The target is Stage V sporulation protein G-like protein, from Fibrobacter.

Target sequence: MTNVQVFPFKEGANLGHMKGLATIVLNDQIQIRGLRVMDGENGMFVGYPIDTFYKGEDYRTVCLPITRQLREHIENCVLEKYQAAVA

Starting minibinder sequence: SNLSEERWNALANRFGEEEIAKVREAIEEVGLKELSADDLYLVLLAAHEGQGKKSDAKAFRAFVRSVLFGQ

The two are predicted to dock like this:
């Protein structure tokens, strides 16, 4: 069971491709904060939490699904909730 | 995260007063207390990127970390 909370930004905000933030709880056991709802050129997707103190040139992800099944599940849950919140 | 007005002013001085007002308005429905400092870091980076100012991105990230985390 996956619980999802989405925090959509107000329409018209110039925040690049980021449309909101999300928090999930997997199986009522693990909470993951800092998920990003993104609107890219090829459609919407979920960005995963980054290390805010990493000083390298690229971002470093600190938590991500490592199986396609889980990645697709999280993406479906988050984007469905986002679309319902902004309808 | 519940930033002090001093920290908001510091962001406004670097980022632009109008731009910070837009960021605060954009997250109004969420409520500032519901966003962590890590979340706000991501929002401020997104706002900066939306302005198309990629050439100073590293310096901007360092500044935002300093304001939000004292780093």
């Amino acid at each position: 069971m996956t619980n999802v909370q989405v925090f959509p930004f107000k329409e018209g905000a110039n925040l690049g491709h980021m449309k909101g933030l999300a928090t999930i709880v997997l199986n009522d056991q693990i909470q993951i904060r800092g998920l990003r709802v993104m609107d890219g050129e090829n459609g919407m997707f979920v960005g995963y939490p980054i290390d805010t103190f990493y000083k390298g040139e690229d971002y470093r992800t600190v938590c991500l699904p490592i199986t396609r099944q889980l990645r697709e599940h999280i993406e479906n849950c988050v984007l469905e909730k986002y679309q319902a919140a902004v309808a | 995260s519940n930033l002090s007005e001093e920290r908001w002013n510091a962001l406004a001085n670097r980022f632009g007063e109008e731009e910070i007002a837009k960021v605060r308005e954009a997250i109004e429905e969420v409520g500032l207390k519901e966003l962590s400092a890590d979340d706000l870091y991501l929002v401020l980076l997104a706002a900066h990127e939306g302005q198309g100012k990629k050439s100073d991105a590293k310096a901007f990230r360092a500044f935002v970390r300093s304001v939000l985390f004292g780093q």

The structures and binding effects described here, however plausible, are computed predictions rather than measurements.

## Design 1

Is D39F+Y41S a help, a hindrance, or neither for binding the target?

Prediction: A hindrance, compared with the starting sequence, our first reference. On binder helix 3, Asp39 rests against target Leu21 and Tyr41 against target Thr52. With one enlarged and the other shortened, no reliable complex emerges, and either change could be responsible.

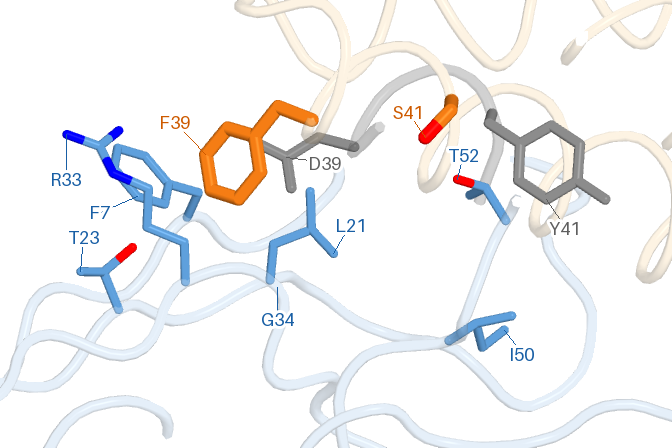
D39F+Y41S near target Leu21 and Thr52, with old side chains in gray, new ones in orange and target residues in blue. Only one of the repeated predictions is pictured each time, with dashes for its possible hydrogen bonds; the discussion ignores those that don't recur across predictions.

## Design 2

Can D39W+V43L+A47L be regarded as beneficial for engaging the target?

Prediction: No, it is detrimental. In the reference, binder Val43 nestles among target Phe9, Leu15 and Met18. All three mutations enlarge helix 3 side chains, possibly crowding the interface, but the binder's placement is too uncertain to tell.

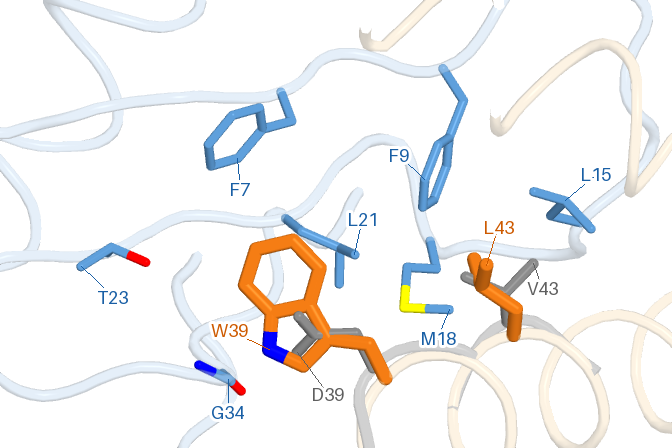
D39W+V43L beside target Phe9, Leu15, Met18 and Leu21.

## Design 3

Is the effect of L42D+A46R+A47I on affinity enhancing, neutral, or detrimental?

Prediction: Detrimental. Binder Leu42 lies against target Arg36 and Ile50, and binder Ala46 against target Leu15 and Met18. The mutant has no convincing fit, perhaps because burying charges on this largely hydrophobic surface is costly.

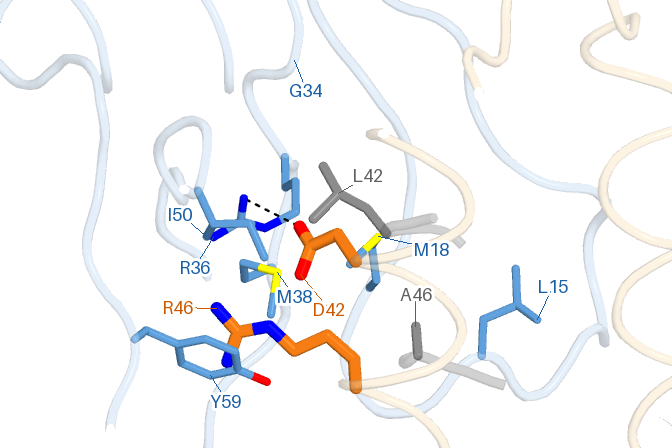
L42D+A46R with target Leu15, Met18, Arg36 and Ile50.

## Design 4

What is your verdict on Y41L+R61N: help, hindrance, or neither?

Prediction: A hindrance. The binder gives up the ring that meets target Thr52 and a helix 4 arginine that grazes target Gly56, Glu57 and Tyr59. Where their shorter replacements sit is unclear.

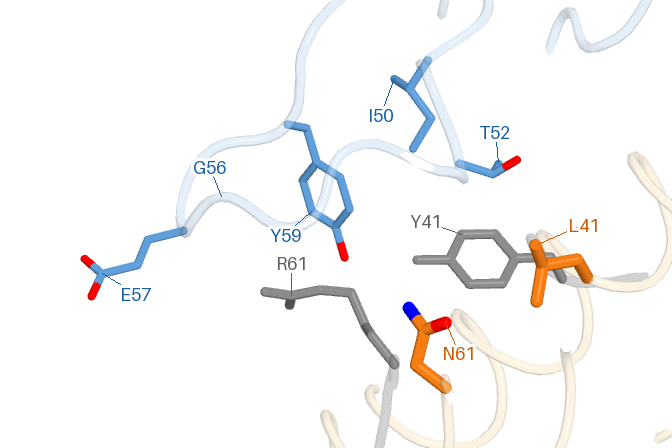
Y41L+R61N near target Thr52, Gly56, Glu57 and Tyr59.

## Design 5

Does V30P+V43H+R61K benefit engagement of the target?

Prediction: No, it is detrimental. Binder Val30, on helix 2, contacts target Phe7. Proline may disturb that helix, and histidine may be too polar for the patch around binder position 43, though no dependable structure supports either idea.

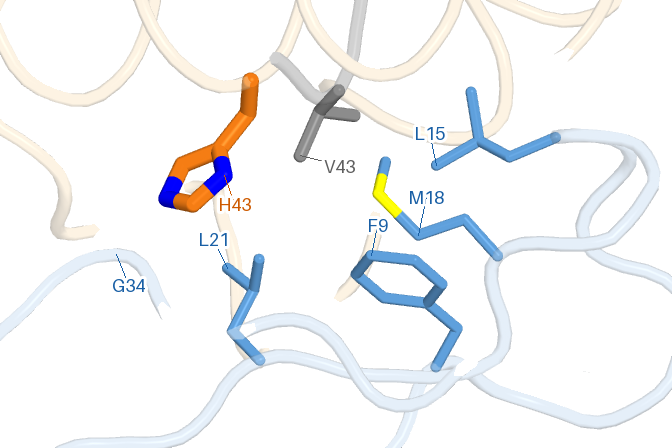
V43H among target Phe9, Leu15 and Met18.

## Design 6

How would you classify E34N+L42T+V43I: enhancing, neutral, or detrimental?

Prediction: Enhancing, so this becomes the reference. In a binder loop, Asn34 reaches target Phe7, whereas glutamate had no stable partner. The smaller Thr42 keeps target Arg36 and trades Ile50 for Met18, while binder Ile43 narrows its contacts to target Phe9. Elsewhere, binder Lys58 gains a salt bridge to target Glu57, and binder Arg65 and Phe69 leave target Phe53. No single mutation can take the credit.

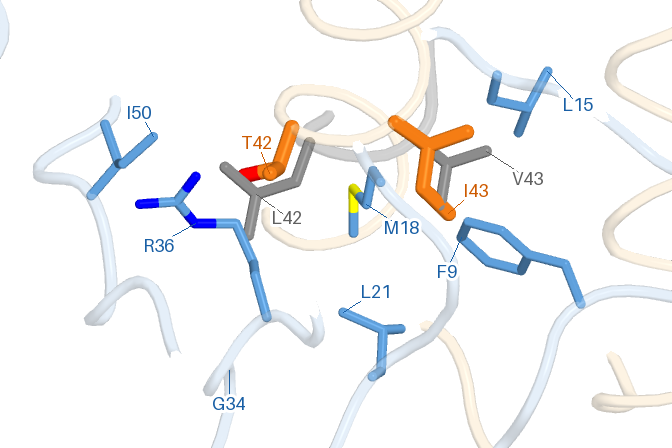
L42T+V43I with target Phe9, Met18, Arg36 and Ile50.

## Design 7

Does E25S+K58A+R61K help binding, hinder it, or do neither?

Prediction: Neither, really, and the reference stands. The binder loses its salt bridges to target Lys10 and Glu57. Possibly in compensation, its Lys61 adds a hydrogen bond to the target's Asp58 backbone and leans on target Tyr59, while its Ala26 and Val30 meet target Phe9.

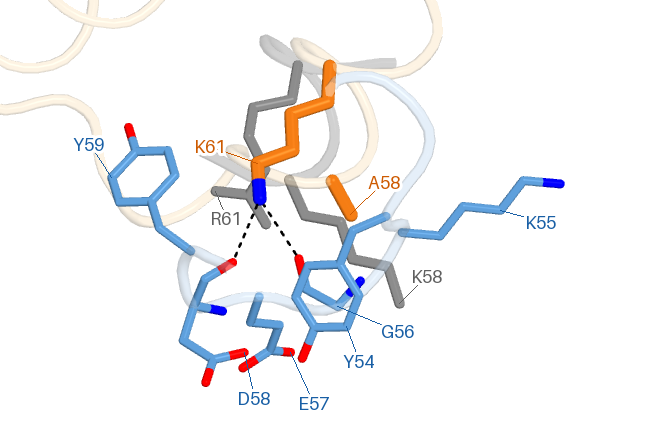
K58A+R61K along the target loop from Tyr54 to Tyr59.

## Design 8

Can E29N+A57L be considered beneficial for binding?

Prediction: No, it is strongly detrimental. In the reference, binder Glu29 touches target Lys10, while Ala57 on binder helix 4 has no lasting contact. Removing a negative charge beside the lysine may matter, but the mutant cannot be placed reliably.

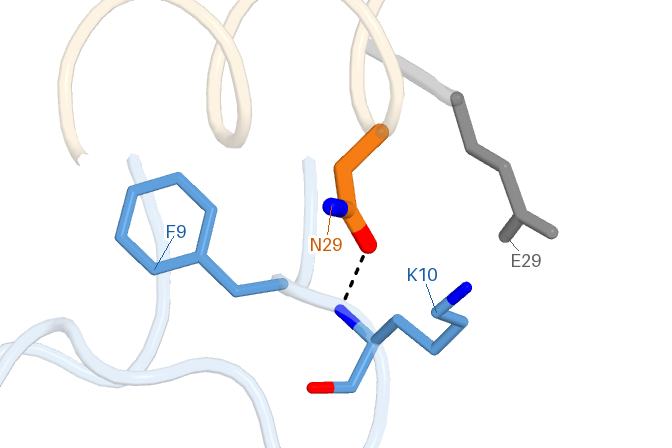
E29N beside target Phe9 and Lys10.

## Design 9

Is A26V+G50A enhancing, neutral, or detrimental for affinity?

Prediction: Neutral, so the pair is not kept. Binder Val26 contacts target Phe9 and Leu15, and binder Ala50 reaches target Asn14 and Leu15. Losses may offset this packing: target Lys10 no longer has its backbone hydrogen bond with binder position 26 or its salt bridge with binder Glu25.

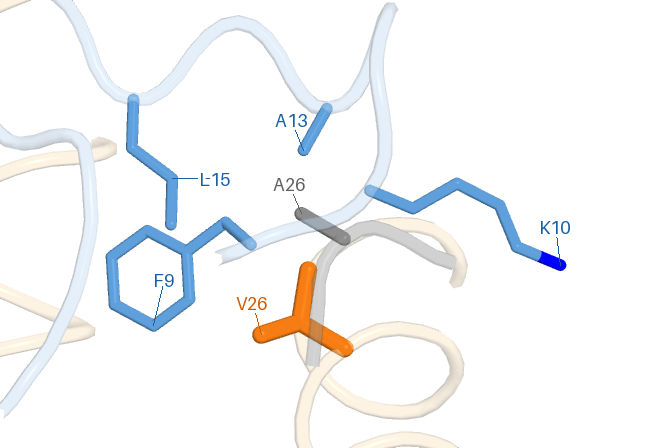
A26V near target Phe9, Lys10 and Leu15.

## Design 10

Would you call A57L+K58A a help, a hindrance, or neither?

Prediction: Neither, and the reference is unchanged. Binder Leu57 only brushes target Glu57 and Tyr59. The salt bridge to Glu57 disappears, while binder Arg61 gains a hydrogen bond to the target's Asp58 backbone. Leucine being tolerated here casts suspicion on E29N in design 8.

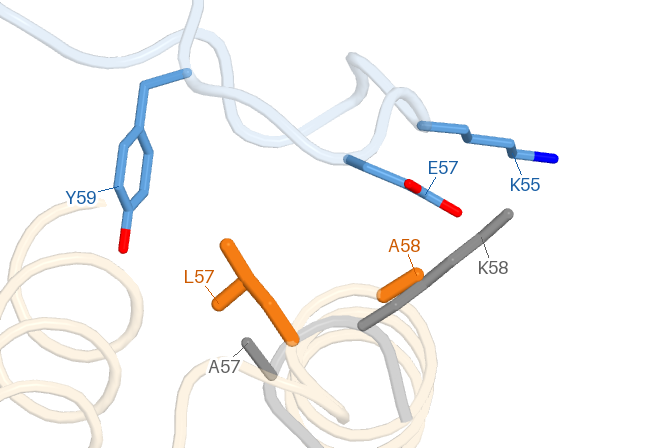
A57L+K58A with target Lys55, Glu57 and Tyr59.

## Design 11

Is E49I+R61W beneficial for engaging the target?

Prediction: No, it is highly detrimental. Binder Glu49 hydrogen-bonds to target Tyr59, and binder Arg61 to the target's Gly56 backbone. Bulky hydrophobic replacements probably cannot reproduce these bonds, and no trustworthy arrangement appears.

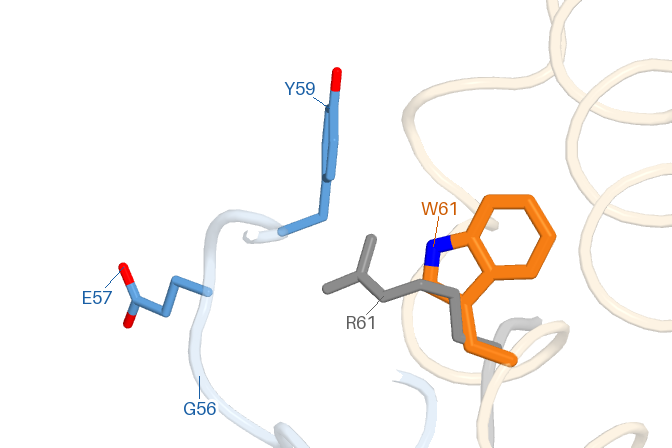
R61W beside target Gly56, Glu57 and Tyr59.

## Design 12

Which describes V30L+D39N+F69D: enhancing, neutral, or detrimental?

Prediction: Severely detrimental. Binder Val30, Asp39 and Phe69 contact target Phe7, Leu21 and Thr52, respectively. With three helices altered and the resulting complex uncertain, the contacts do not identify the cause.

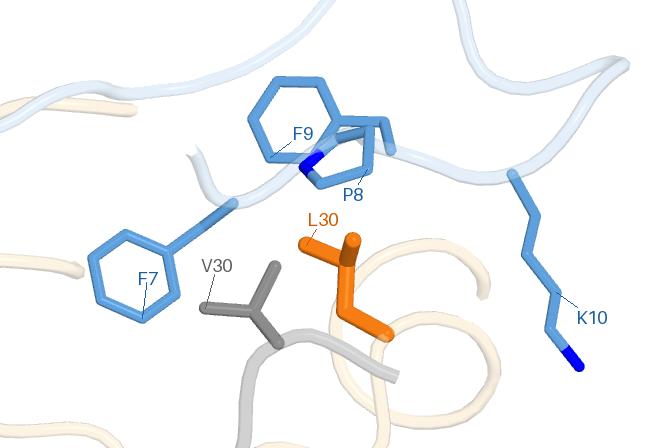
V30L near target Phe7, Pro8 and Phe9.

## Design 13

Is Y41F+K58Q a help to binding, a hindrance, or neither?

Prediction: Neither, so design 6 remains the reference. Binder Phe41 still meets target Thr52, suggesting the tyrosine hydroxyl is dispensable. Binder Gln58 gives up the salt bridge but stays against target Glu57 and hydrogen-bonds to the target's Lys55 backbone.

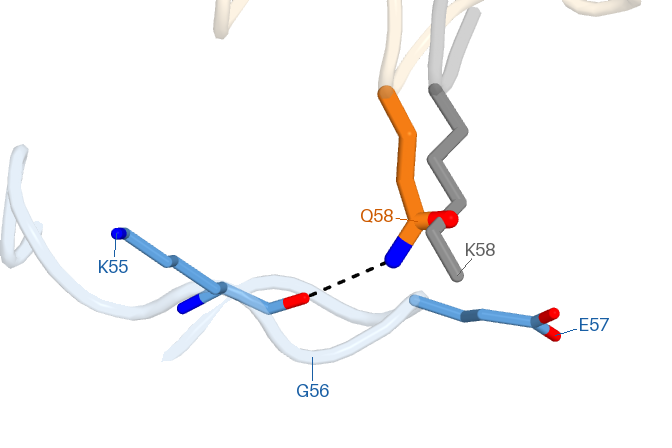
K58Q with target Lys55, Gly56 and Glu57.

## Design 14

Can T42Y+R61K be regarded as beneficial?

Prediction: No, it is detrimental. Binder Thr42 sits against target Met18 and Arg36, where a ring may not fit. There is no credible complex to inspect, but the tolerance of R61K in design 7 points toward tyrosine as the problem.

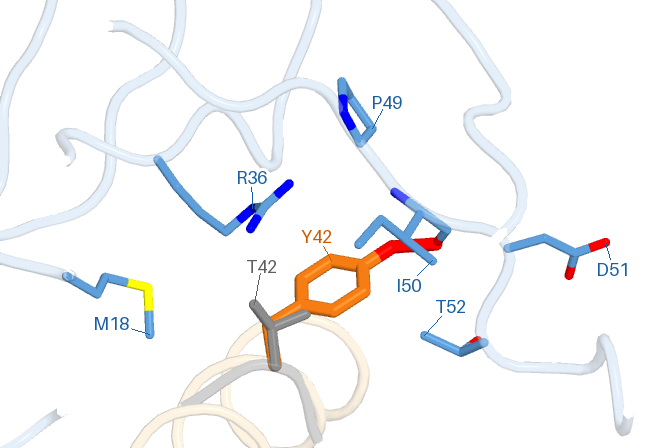
T42Y among target Met18, Arg36 and Ile50.

## Design 15

Is the effect of D39F+T42W enhancing, neutral, or detrimental?

Prediction: Strongly detrimental. Large aromatics replace small polar binder residues facing target Leu21, Met18 and Arg36. The binding geometry is unresolved, but crowding would be consistent with designs 1, 2 and 14.

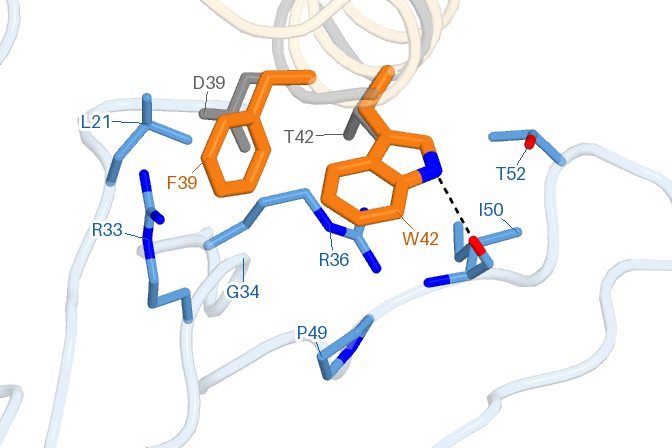
D39F+T42W near target Leu21, Gly34 and Arg36.

## Design 16

What is your verdict on A26V+R65Q: help, hindrance, or neither?

Prediction: A hindrance. Binder Gln65 hydrogen-bonds to the backbone of target Thr52 and Tyr54, which arginine only skimmed. However, binder Val26 again lacks the backbone bond to target Lys10, and binder Ile27 leaves target Phe9. Both losses also occur in neutral design 9, so they do not fully explain the decline.

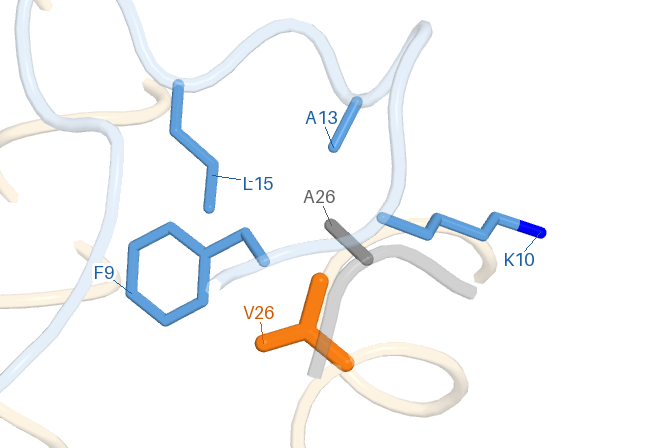
A26V beside target Phe9, Lys10, Ala13 and Leu15.

## Design 17

Does V30I+R61K benefit engagement of the target?

Prediction: Yes, and it becomes the reference. Binder Ile30 extends valine's contact with target Phe7 to Pro8 and Phe9, a nonpolar stretch plausibly suited to the extra carbon. Binder Lys61 keeps the backbone bond to target Gly56, adds one to Asp58 and touches target Tyr59. Binder Asn34 leaves target Phe7, and the salt bridge to target Glu57 goes. Either mutation, or both, may drive the gain.

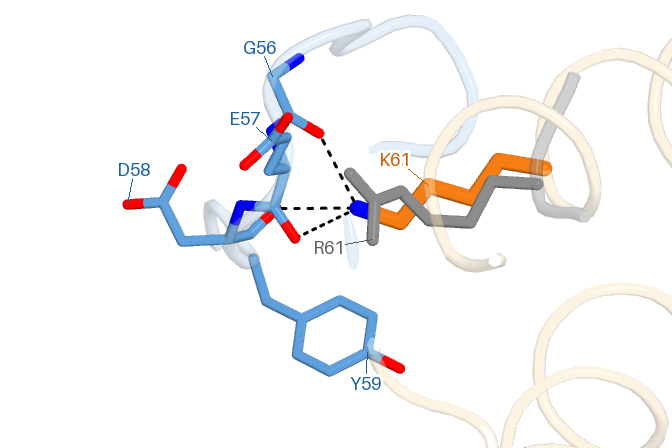
R61K with target Gly56, Asp58 and Tyr59.

## Design 18

How would you classify G50A+A57L: enhancing, neutral, or detrimental?

Prediction: Greatly enhancing, and both are kept. Where binder Gly50 only grazed target Gly16, alanine sets a methyl group against target Leu15. Binder Leu57 reaches target Tyr59, which binder Glu49 releases, and binder Glu29 meets target Lys10. Added hydrophobic packing is a likely reason. These mutations appear separately in neutral designs 9 and 10, so their value may depend on each other or on the newer reference.

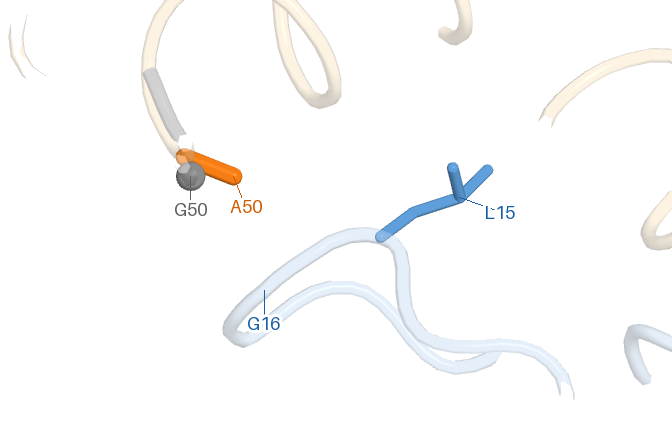
G50A beside target Leu15 and Gly16.

## What the predictions favor

Design 18 is the best overall, predicted to bind far better than the start, with a confidently modelled interface. It carries V30I+E34N+L42T+V43I+G50A+A57L+R61K.

Final sequence: SNLSEERWNALANRFGEEEIAKVREAIEEIGLKNLSADDLYTILLAAHEAQGKKSDLKAFKAFVRSVLFGQ

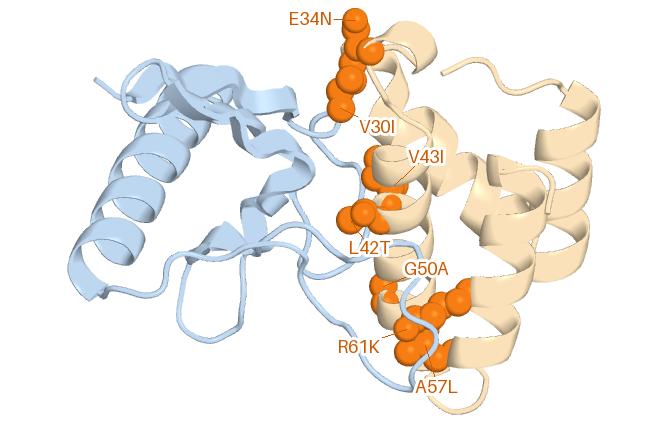
The whole final complex, with the target pale blue, the binder pale orange and side chains that differ from the start as orange spheres.

The predictions favor modest aliphatic side chains against the target's Phe7, Phe9, Leu15, Met18 and Leu21, supplied by binder Ala26, Ile27, Ile30, Ile43, Ala46 and Ala50. Target Lys10 is met by the binder's Ala26 backbone and acidic Glu28 and Glu29.

Along the target loop from Thr52 to Tyr59, they favor mixed chemistry. Binder Asp38 hydrogen-bonds to Thr52, alongside rings at binder positions 41 and 69. Binder Leu45 and Leu57 cover Tyr59, and binder Lys61 bonds to the loop's backbone. A salt bridge to target Glu57 appears optional.

Binder positions 39 and 42 fare best with compact aspartate and threonine. The predictions discourage aromatics there, charges at 42 and 46, proline at 30, and losing the acid at 29. Because every design combines mutations, each of these preferences remains an inference.